How does a small protein grip a surface crowded with lysine and arginine? These side chains repel other positive charges and can pair with acids, although water competes for every such pairing, and their long carbon stems also offer nonpolar contact. That was the problem posed by large ribosomal subunit protein uL22 from Spirochaetota.

The target sequence was: MPQIRKARKNREEMKMEARAESKFIIVSPKKVWRVTRELRGLTYKNAMEFLREITPKPARIMEKILKSAFFNAIQKDSNLTEDDVVIKTVFVTKGPNYKRMRPRAQGRADIIKKRTSHINVVLGKREEI

The starting binder was: SIIRLMIFLLELRIINLEEVIEDKEEGYAIDDEENAPFAPYSIPENKLMRSIFIRIRAILQAQ

Modelled complex:
Amino acid sequence: MPQIRKARKNREEMKMEARAESKFIIVSPKKVWRVTRELRGLTYKNAMEFLREITPKPARIMEKILKSAFFNAIQKDSNLTEDDVVIKTVFVTKGPNYKRMRPRAQGRADIIKKRTSHINVVLGKREEI
Amino acid sequence: SIIRLMIFLLELRIINLEEVIEDKEEGYAIDDEENAPFAPYSIPENKLMRSIFIRIRAILQAQ
Repeated sequence: MPQIRKARKNREEMKMEARAESKFIIVSPKKVWRVTRELRGLTYKNAMEFLREITPKPARIMEKILKSAFFNAIQKDSNLTEDDVVIKTVFVTKGPNYKRMRPRAQGRADIIKKRTSHINVVLGKREEI
Repeated sequence: SIIRLMIFLLELRIINLEEVIEDKEEGYAIDDEENAPFAPYSIPENKLMRSIFIRIRAILQAQ
């Protein structure tokens, strides 16, 4: 019966959600995961303020992704403010590890491991999410 | 709060140390760019930082 699918579709449409995704980002999944534990449930305004205070790389990456998601939210509802939007979920998974050559002394090179992450964020409207 | 932020920063430093140890055990060199905010550490200093973190977590959980 198509009525069950209608009900599920209406339930999803009653909640505002805005998303952003970045894959293959050169950043440690564990470090990003630790940062995301501090972000869940914060308003967008408070999350951006927190990210300004911590170490550059995982915070800078999360700032960029959150800004993209916030821009998408404003395009869906242009009346939203930074206090109206809350971080609903942040989903981080491990990407592939890359090997990179780093020159050291003349004629020598080190091999280093670069970790990557796939990051998904979902923003929603304050208090109803 | 300042205490929550200090604990968070300490945990990030510990995660970095754990990844450095893992990479060394797998035969990789230390990534100086990634490690710059946290370097240099010797192996004894890395063990000390982990011990401090464990003690801090235990104290906070006892409250």

All the structures and binding effects that follow were predicted by computer, and none was measured. A script chose the replacements, and each design was built on and compared with the working design, the best so far. Replaced residues belong to the binder and their contact partners to the target.

## Design 1

The first replacement, p.Glu25Lys, reversed a charge on the binder's first helix, where Glu25 had no steady partner. The ranking was essentially unchanged. Lys25 found no partner either, and the starting binder remained the working design.

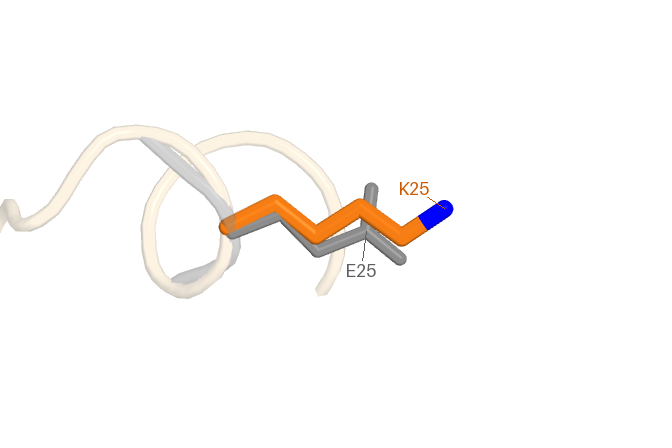
The p.Glu25Lys site, with no target residue close enough to draw; close-ups show old side chains in gray, new ones in orange and target residues in blue. Here and below, any dashes link polar atoms that lie close in one sampled model; the text counts only contacts that most of the models share.

## Design 2

Next came p.Phe8Tyr with p.Glu19Gln. Phe8 lay against Arg34, Val35, Glu38, Phe50 and Ile54, while Glu19 hydrogen-bonded to Ser28 and formed salt bridges with Lys31 and Arg115. The pair was predicted to be tolerated, but was not kept. Tyr8 preserved most of the ring's contacts, and Gln19 still rested against Arg115, so Glu19's charge seemed dispensable.

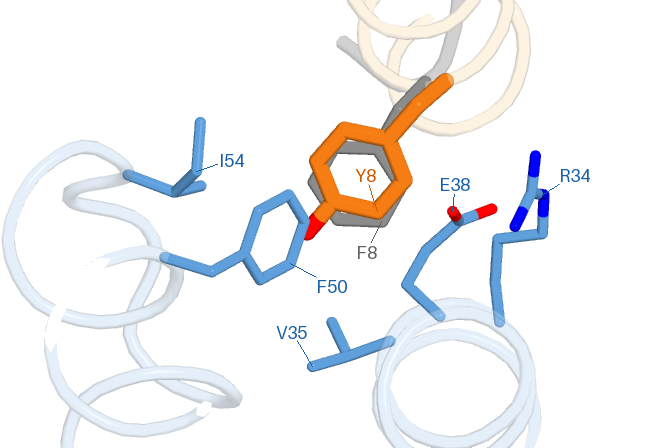
The p.Phe8Tyr replacement beside target Arg34, Val35, Glu38, Phe50 and Ile54.

## Design 3

This design combined p.Asp23Leu and p.Ala29Lys. Asp23 paired with Lys113 and Arg115; Ala29, in the binder's loop, touched Asp110 and shared a backbone hydrogen bond with Ile111. It ranked far lower. No reliable binding arrangement emerged, though removing an acid and adding a base plausibly suited this positive surface poorly.

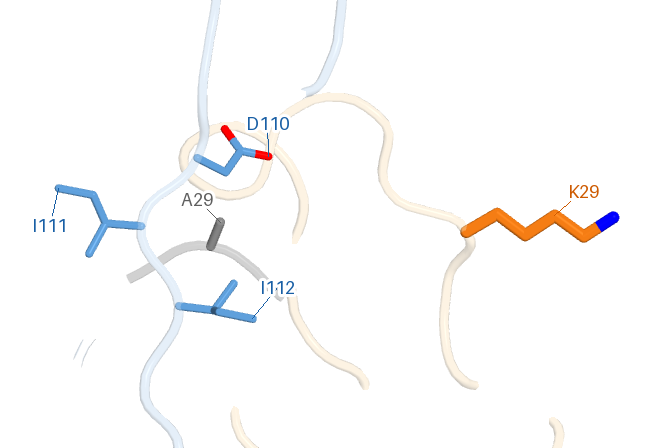
The p.Ala29Lys replacement, laid onto the working design's pose, near target Asp110, Ile111 and Ile112.

## Design 4

With p.Glu11Ala and p.Glu26Leu, two acids changed: Glu11 had paired with Arg34, and Glu26 with Lys113. The result was predicted to be severely damaging. The binder could not be placed with confidence, perhaps because two separate salt bridges vanished at once.

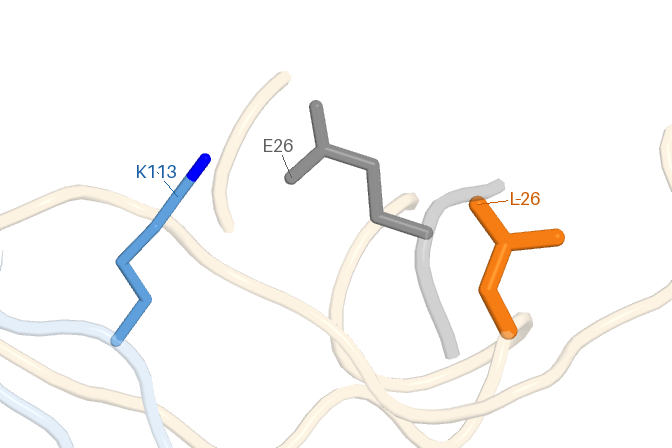
The p.Glu26Leu replacement, laid onto the working design's pose, near target Lys113.

## Design 5

Three replacements came together: p.Arg4Tyr, p.Leu12Asp and p.Glu22Thr. Arg4 paired with Glu38, Leu12 leaned on Lys31 and Arg34, and Glu22 paired with Arg115. The design fell far down the ranking. Tyr4 hydrogen-bonded to Glu38, but Asp12 only grazed Lys31, and Thr22 scarcely reached Arg115. Position 12 may have needed nonpolar contact despite its charged neighbors.

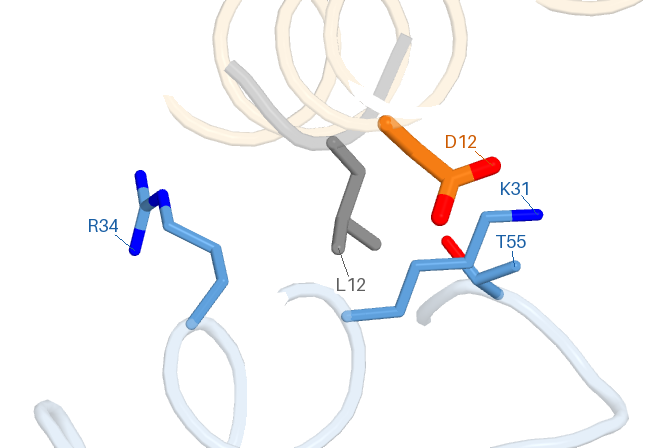
The p.Leu12Asp replacement near target Lys31, Arg34 and Thr55.

## Design 6

Here p.Arg4Gln and p.Leu12Phe revisited two of those sites, joined by p.Asp31Ser. The binder's Asp31 paired with Arg102 and Lys114 and touched Ile112. This combination ranked lower. Phe12 reached Lys31, Pro56 and Pro58, but Gln4 had no steady partner and Ser31 only brushed the target. The lost salt bridges may have outweighed any new packing.

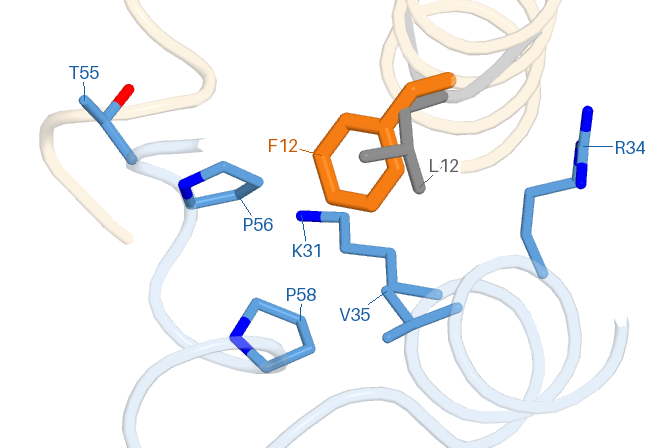
The p.Leu12Phe replacement among target Lys31, Arg34, Pro56 and Pro58.

## Design 7

The next pair was p.Leu12Ile and p.Asn16Asp. Both old residues touched Lys31, Asn16 through a hydrogen bond, and Leu12 also met Arg34. The design ranked higher and became the working design. Ile12 stayed against Arg34, Asp16 formed a salt bridge with Lys31, and the binder's Glu11 gained one with Arg37. Adding charge without changing size at position 16 was a plausible benefit, though neither replacement was tested alone.

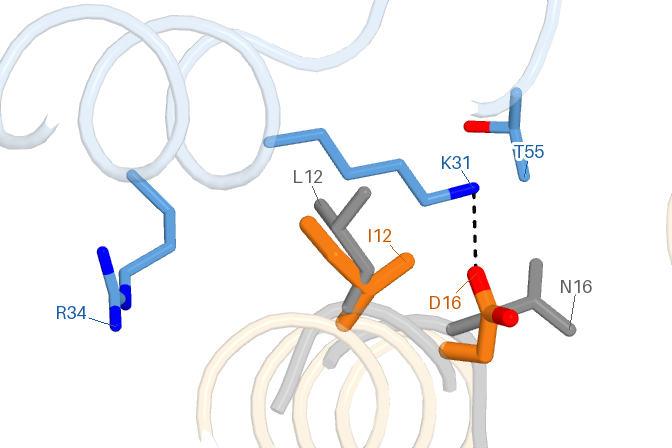
The p.Leu12Ile and p.Asn16Asp replacements near target Lys31, Arg34 and Thr55.

## Design 8

In p.Phe8Arg, p.Ile15Met and p.Ala29Phe, the changes fell on the ring beside Phe50 and Ile54, the isoleucine against Lys30 and Lys31, and the loop alanine at Asp110. They were predicted to be strongly damaging. Met15 touched Lys30 and Arg34, and Phe29 kept the backbone bond. Arg8 paired with Glu38 and Glu53 but retained only Phe50 as a packing partner, suggesting that salt bridges could not stand in for the ring.

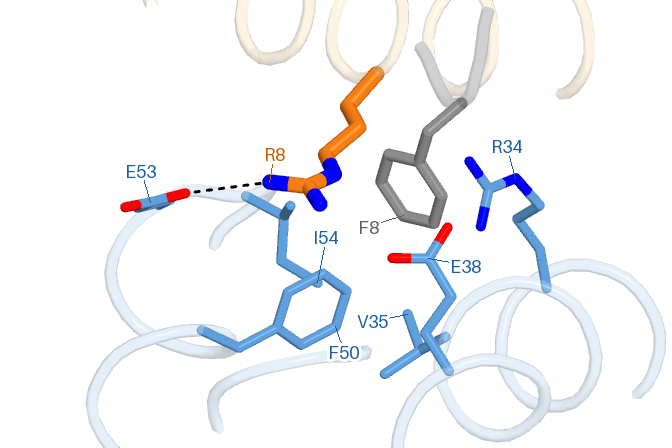
The p.Phe8Arg replacement among target Arg34, Glu38, Phe50, Glu53 and Ile54.

## Design 9

Two leucines entered through p.Phe8Leu and p.Asp16Leu, replacing the broadly packed ring and the acid paired with Lys31. The design ranked much lower. With no trustworthy model of the complex, the cost could not be divided between the smaller side chain and the missing charge.

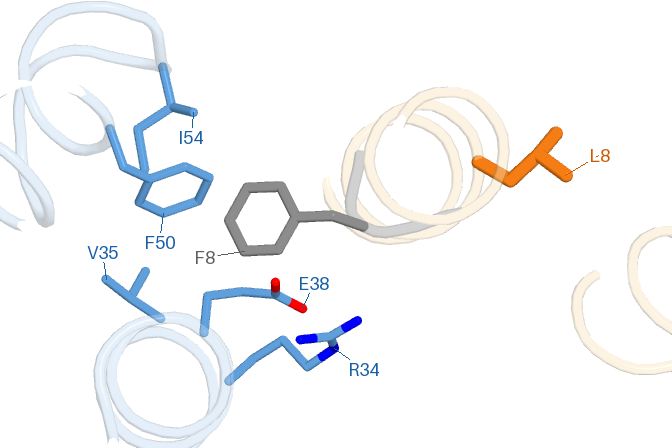
The p.Phe8Leu replacement, laid onto the working design's pose, beside target Arg34, Val35, Phe50 and Ile54.

## Design 10

This set comprised p.Asp16Tyr, p.Glu22Leu and p.Tyr28Trp. Asp16 paired with Lys31, and Glu22 with Lys113 and Arg115; Tyr28 hydrogen-bonded to Lys99 and lay against Ile111 and Lys113. A large drop in rank followed. Tyr16 merely touched Lys31, Leu22 had no steady partner, and Trp28 added Ile112 but lost the hydrogen bond. Extra bulk apparently did not repay the lost polar contacts.

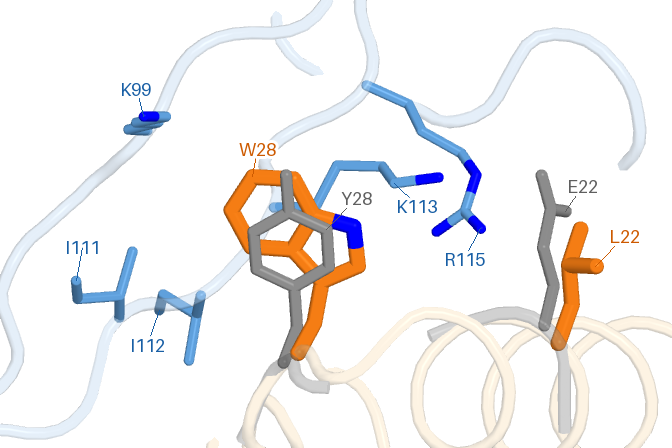
The p.Tyr28Trp and p.Glu22Leu replacements near target Lys99, Ile111, Ile112, Lys113 and Arg115.

## Design 11

Now p.Phe8Tyr returned, alongside p.Glu11Gly. Phe8 occupied its patch around Ile54, and Glu11 paired with Arg34 and Arg37. The combination was predicted to be highly damaging. No dependable pose was found. Since Tyr8 had been tolerated earlier, suspicion fell on Gly11, which removed the acid and could have loosened the helix.

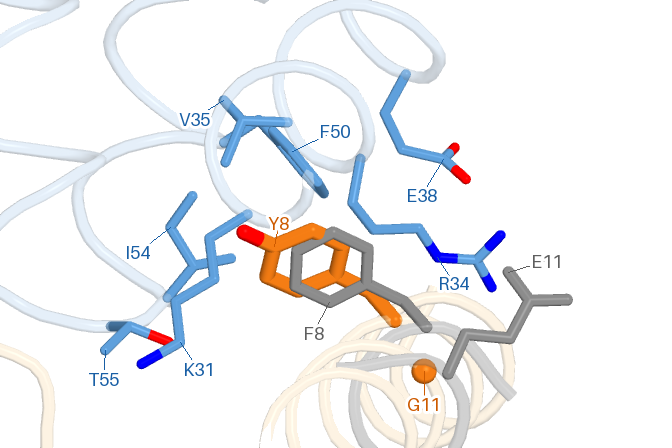
The p.Phe8Tyr and p.Glu11Gly replacements near target Arg34, Glu38, Phe50 and Ile54.

## Design 12

Larger side chains arrived with p.Ile15Trp, p.Ala29His and p.Asp31Trp. Ile15 touched Lys30 and Lys31, Ala29 met Asp110 and Ile111, and Asp31 paired with Arg102 and Lys114. The design ranked lower. Trp15 reached Trp33, His29 hydrogen-bonded to Asp110, and Trp31 spread across Ile26 and Ile112 through Lys114. Yet Asp31's salt bridges were gone, as in design 6, which may have mattered more.

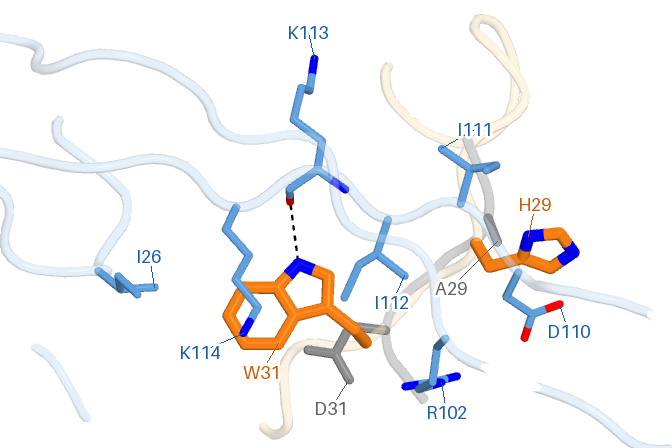
The p.Asp31Trp and p.Ala29His replacements near target Ile26, Arg102, Asp110, Ile112 and Lys114.

## Design 13

On its own, p.Glu11Asp shortened the acid that paired with Arg34 and Arg37. It was predicted to be advantageous and joined the working design. Asp11 kept its packing and salt bridge with Arg34 but lost Arg37, so the contacts did not explain the gain. A shorter side chain might have sacrificed less freedom on binding.

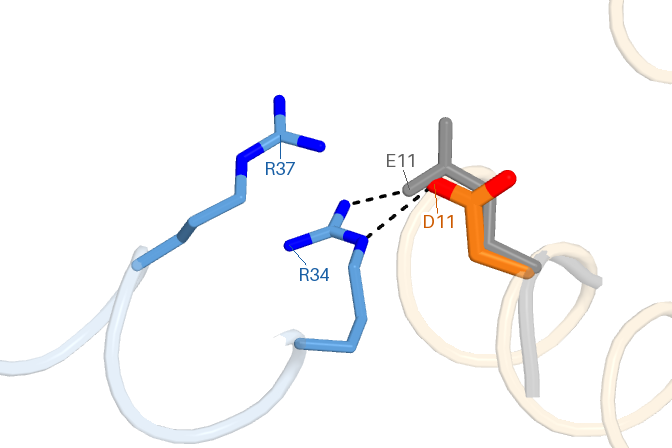
The p.Glu11Asp replacement beside target Arg34 and Arg37.

## Design 14

This design carried p.Ile7Val, p.Ile15Phe and p.Asp23Leu. Ile7 only skimmed Arg34, Ile15 lay on Lys30 and Lys31, and Asp23 paired with Lys113 and Arg115. Together they were predicted to be damaging. Val7 changed little and Phe15 added Arg34, but Leu23 could only rest against Lys113. As in design 3, losing Asp23's charge was a likely contributor.

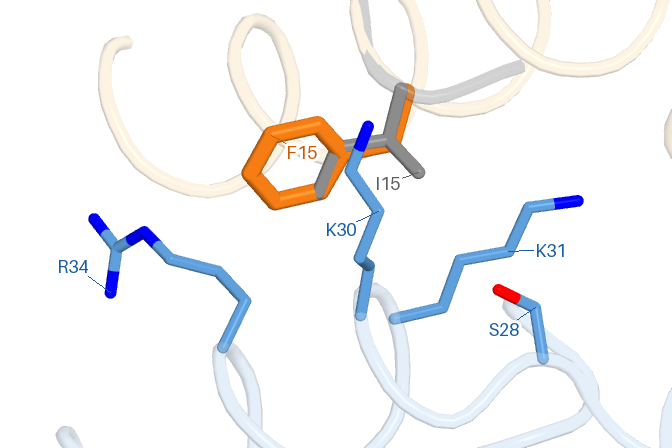
The p.Ile15Phe replacement near target Ser28, Lys30, Lys31 and Arg34.

## Design 15

The pair p.Glu22Lys and p.Tyr28His altered an acid bridging Lys113 and Arg115 and a ring lying on Lys99, Ile111 and Lys113. The rank barely moved, and neither was kept. Lys22 put a like charge near Lys113, while His28 still touched Lys99 and Ile111. Glu22's salt bridges evidently mattered less than their appearance suggested.

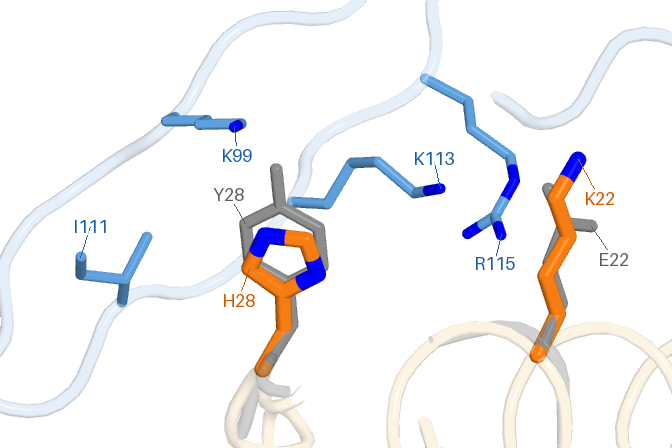
The p.Tyr28His and p.Glu22Lys replacements near target Lys99, Ile111, Lys113 and Arg115.

## Design 16

None of the residues changed by p.Leu9Tyr, p.Glu25Lys and p.Asn35Leu had a steady target contact. The design ranked higher, and all three entered the working design. Tyr9 hydrogen-bonded to Thr55, including its backbone, and packed against Pro56. Lys25 still touched nothing and Leu35 only grazed Lys31, making Tyr9's new foothold the likeliest explanation, although it was never isolated.

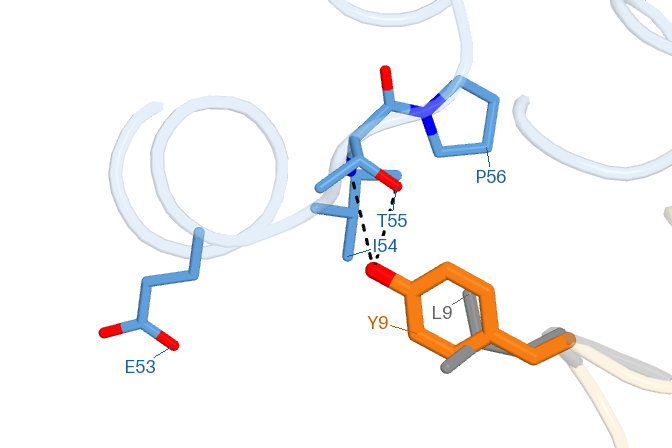
The p.Leu9Tyr replacement beside target Glu53, Ile54, Thr55 and Pro56.

## Design 17

The single replacement p.Glu22Gln neutralized the acid paired with Lys113 and Arg115. It was predicted to be tolerated, and the working design stayed as it was. Gln22 hydrogen-bonded to Arg115. Perhaps the binder's nearby acids, Asp23 among them, already supplied enough charge.

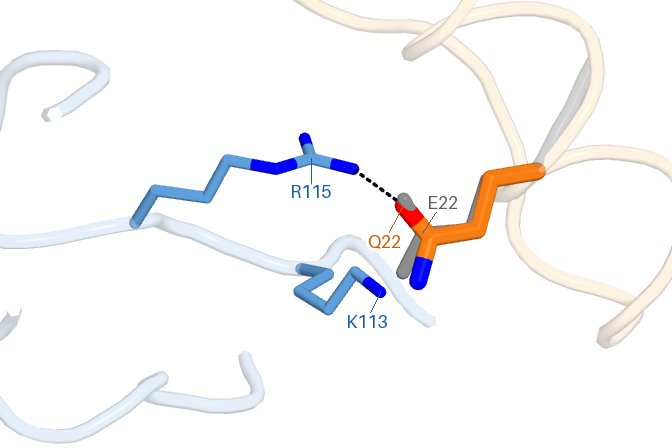
The p.Glu22Gln replacement near target Lys113 and Arg115.

## Design 18

Aspartates were introduced by p.Phe8Asp, p.Ile15Asp and p.Leu35Asp. Phe8 lay against Arg34, Val35, Glu38, Ile54 and Pro56, Ile15 touched Lys30 and Lys31, and Leu35 skimmed Lys31. The design ranked far lower. Asp15 paired with Lys30 and Arg34, and Asp35 stayed marginal, but Asp8 faced the like charge of Glu38, and the binder's Tyr9 lost its contacts. Added acid apparently could not compensate for disrupting the aromatic patch.

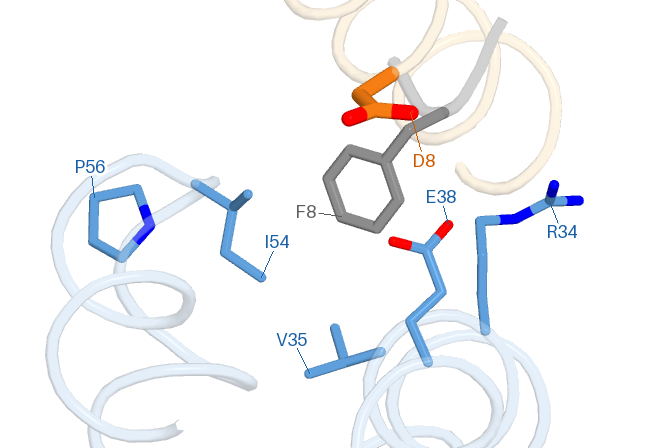
The p.Phe8Asp replacement among target Arg34, Val35, Glu38, Ile54 and Pro56.

## What the predictions favored

Design 16 was the best overall and ranked far above the start, with a confidently predicted interface. It carried p.Leu9Tyr, p.Glu11Asp, p.Leu12Ile, p.Asn16Asp, p.Glu25Lys and p.Asn35Leu.

Its sequence was: SIIRLMIFYLDIRIIDLEEVIEDKKEGYAIDDEELAPFAPYSIPENKLMRSIFIRIRAILQAQ

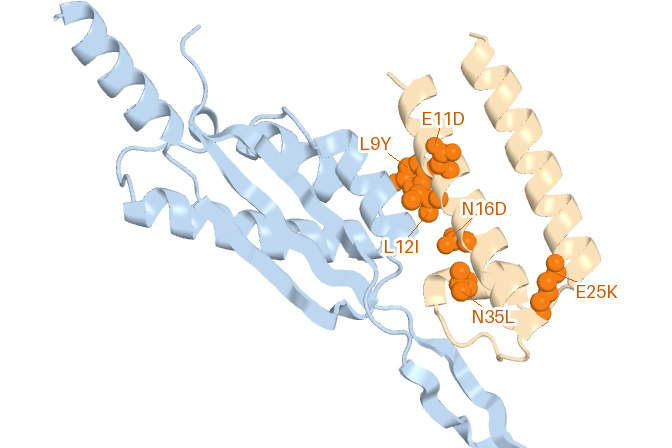
The final complex, with the target in pale blue, the binder in pale orange and side chains that differ from the start as orange spheres.

The predictions favored a compact nonpolar patch on the binder's first helix: an aromatic ring at position 8 against target Val35 and Ile54, tyrosine at 9 reaching Thr55 and Pro56, and isoleucines at 12 and 15 against the stems of Lys30, Lys31 and Arg34. In the binder's loop, a ring at 28 and the backbone of 29 met target Ile111.

Around these, they favored well-placed acids: aspartate at 11 for target Arg34, at 16 for Lys31, at 23 for Lys113 and Arg115, and at 31 for Arg102. Most of that evidence came from combined replacements, and the charges at binder positions 19, 22 and 25 appeared optional. The changes to avoid were removing the ring at 8, stripping away the well-placed acids for extra bulk, and putting acids into the nonpolar patch simply because the target was positive.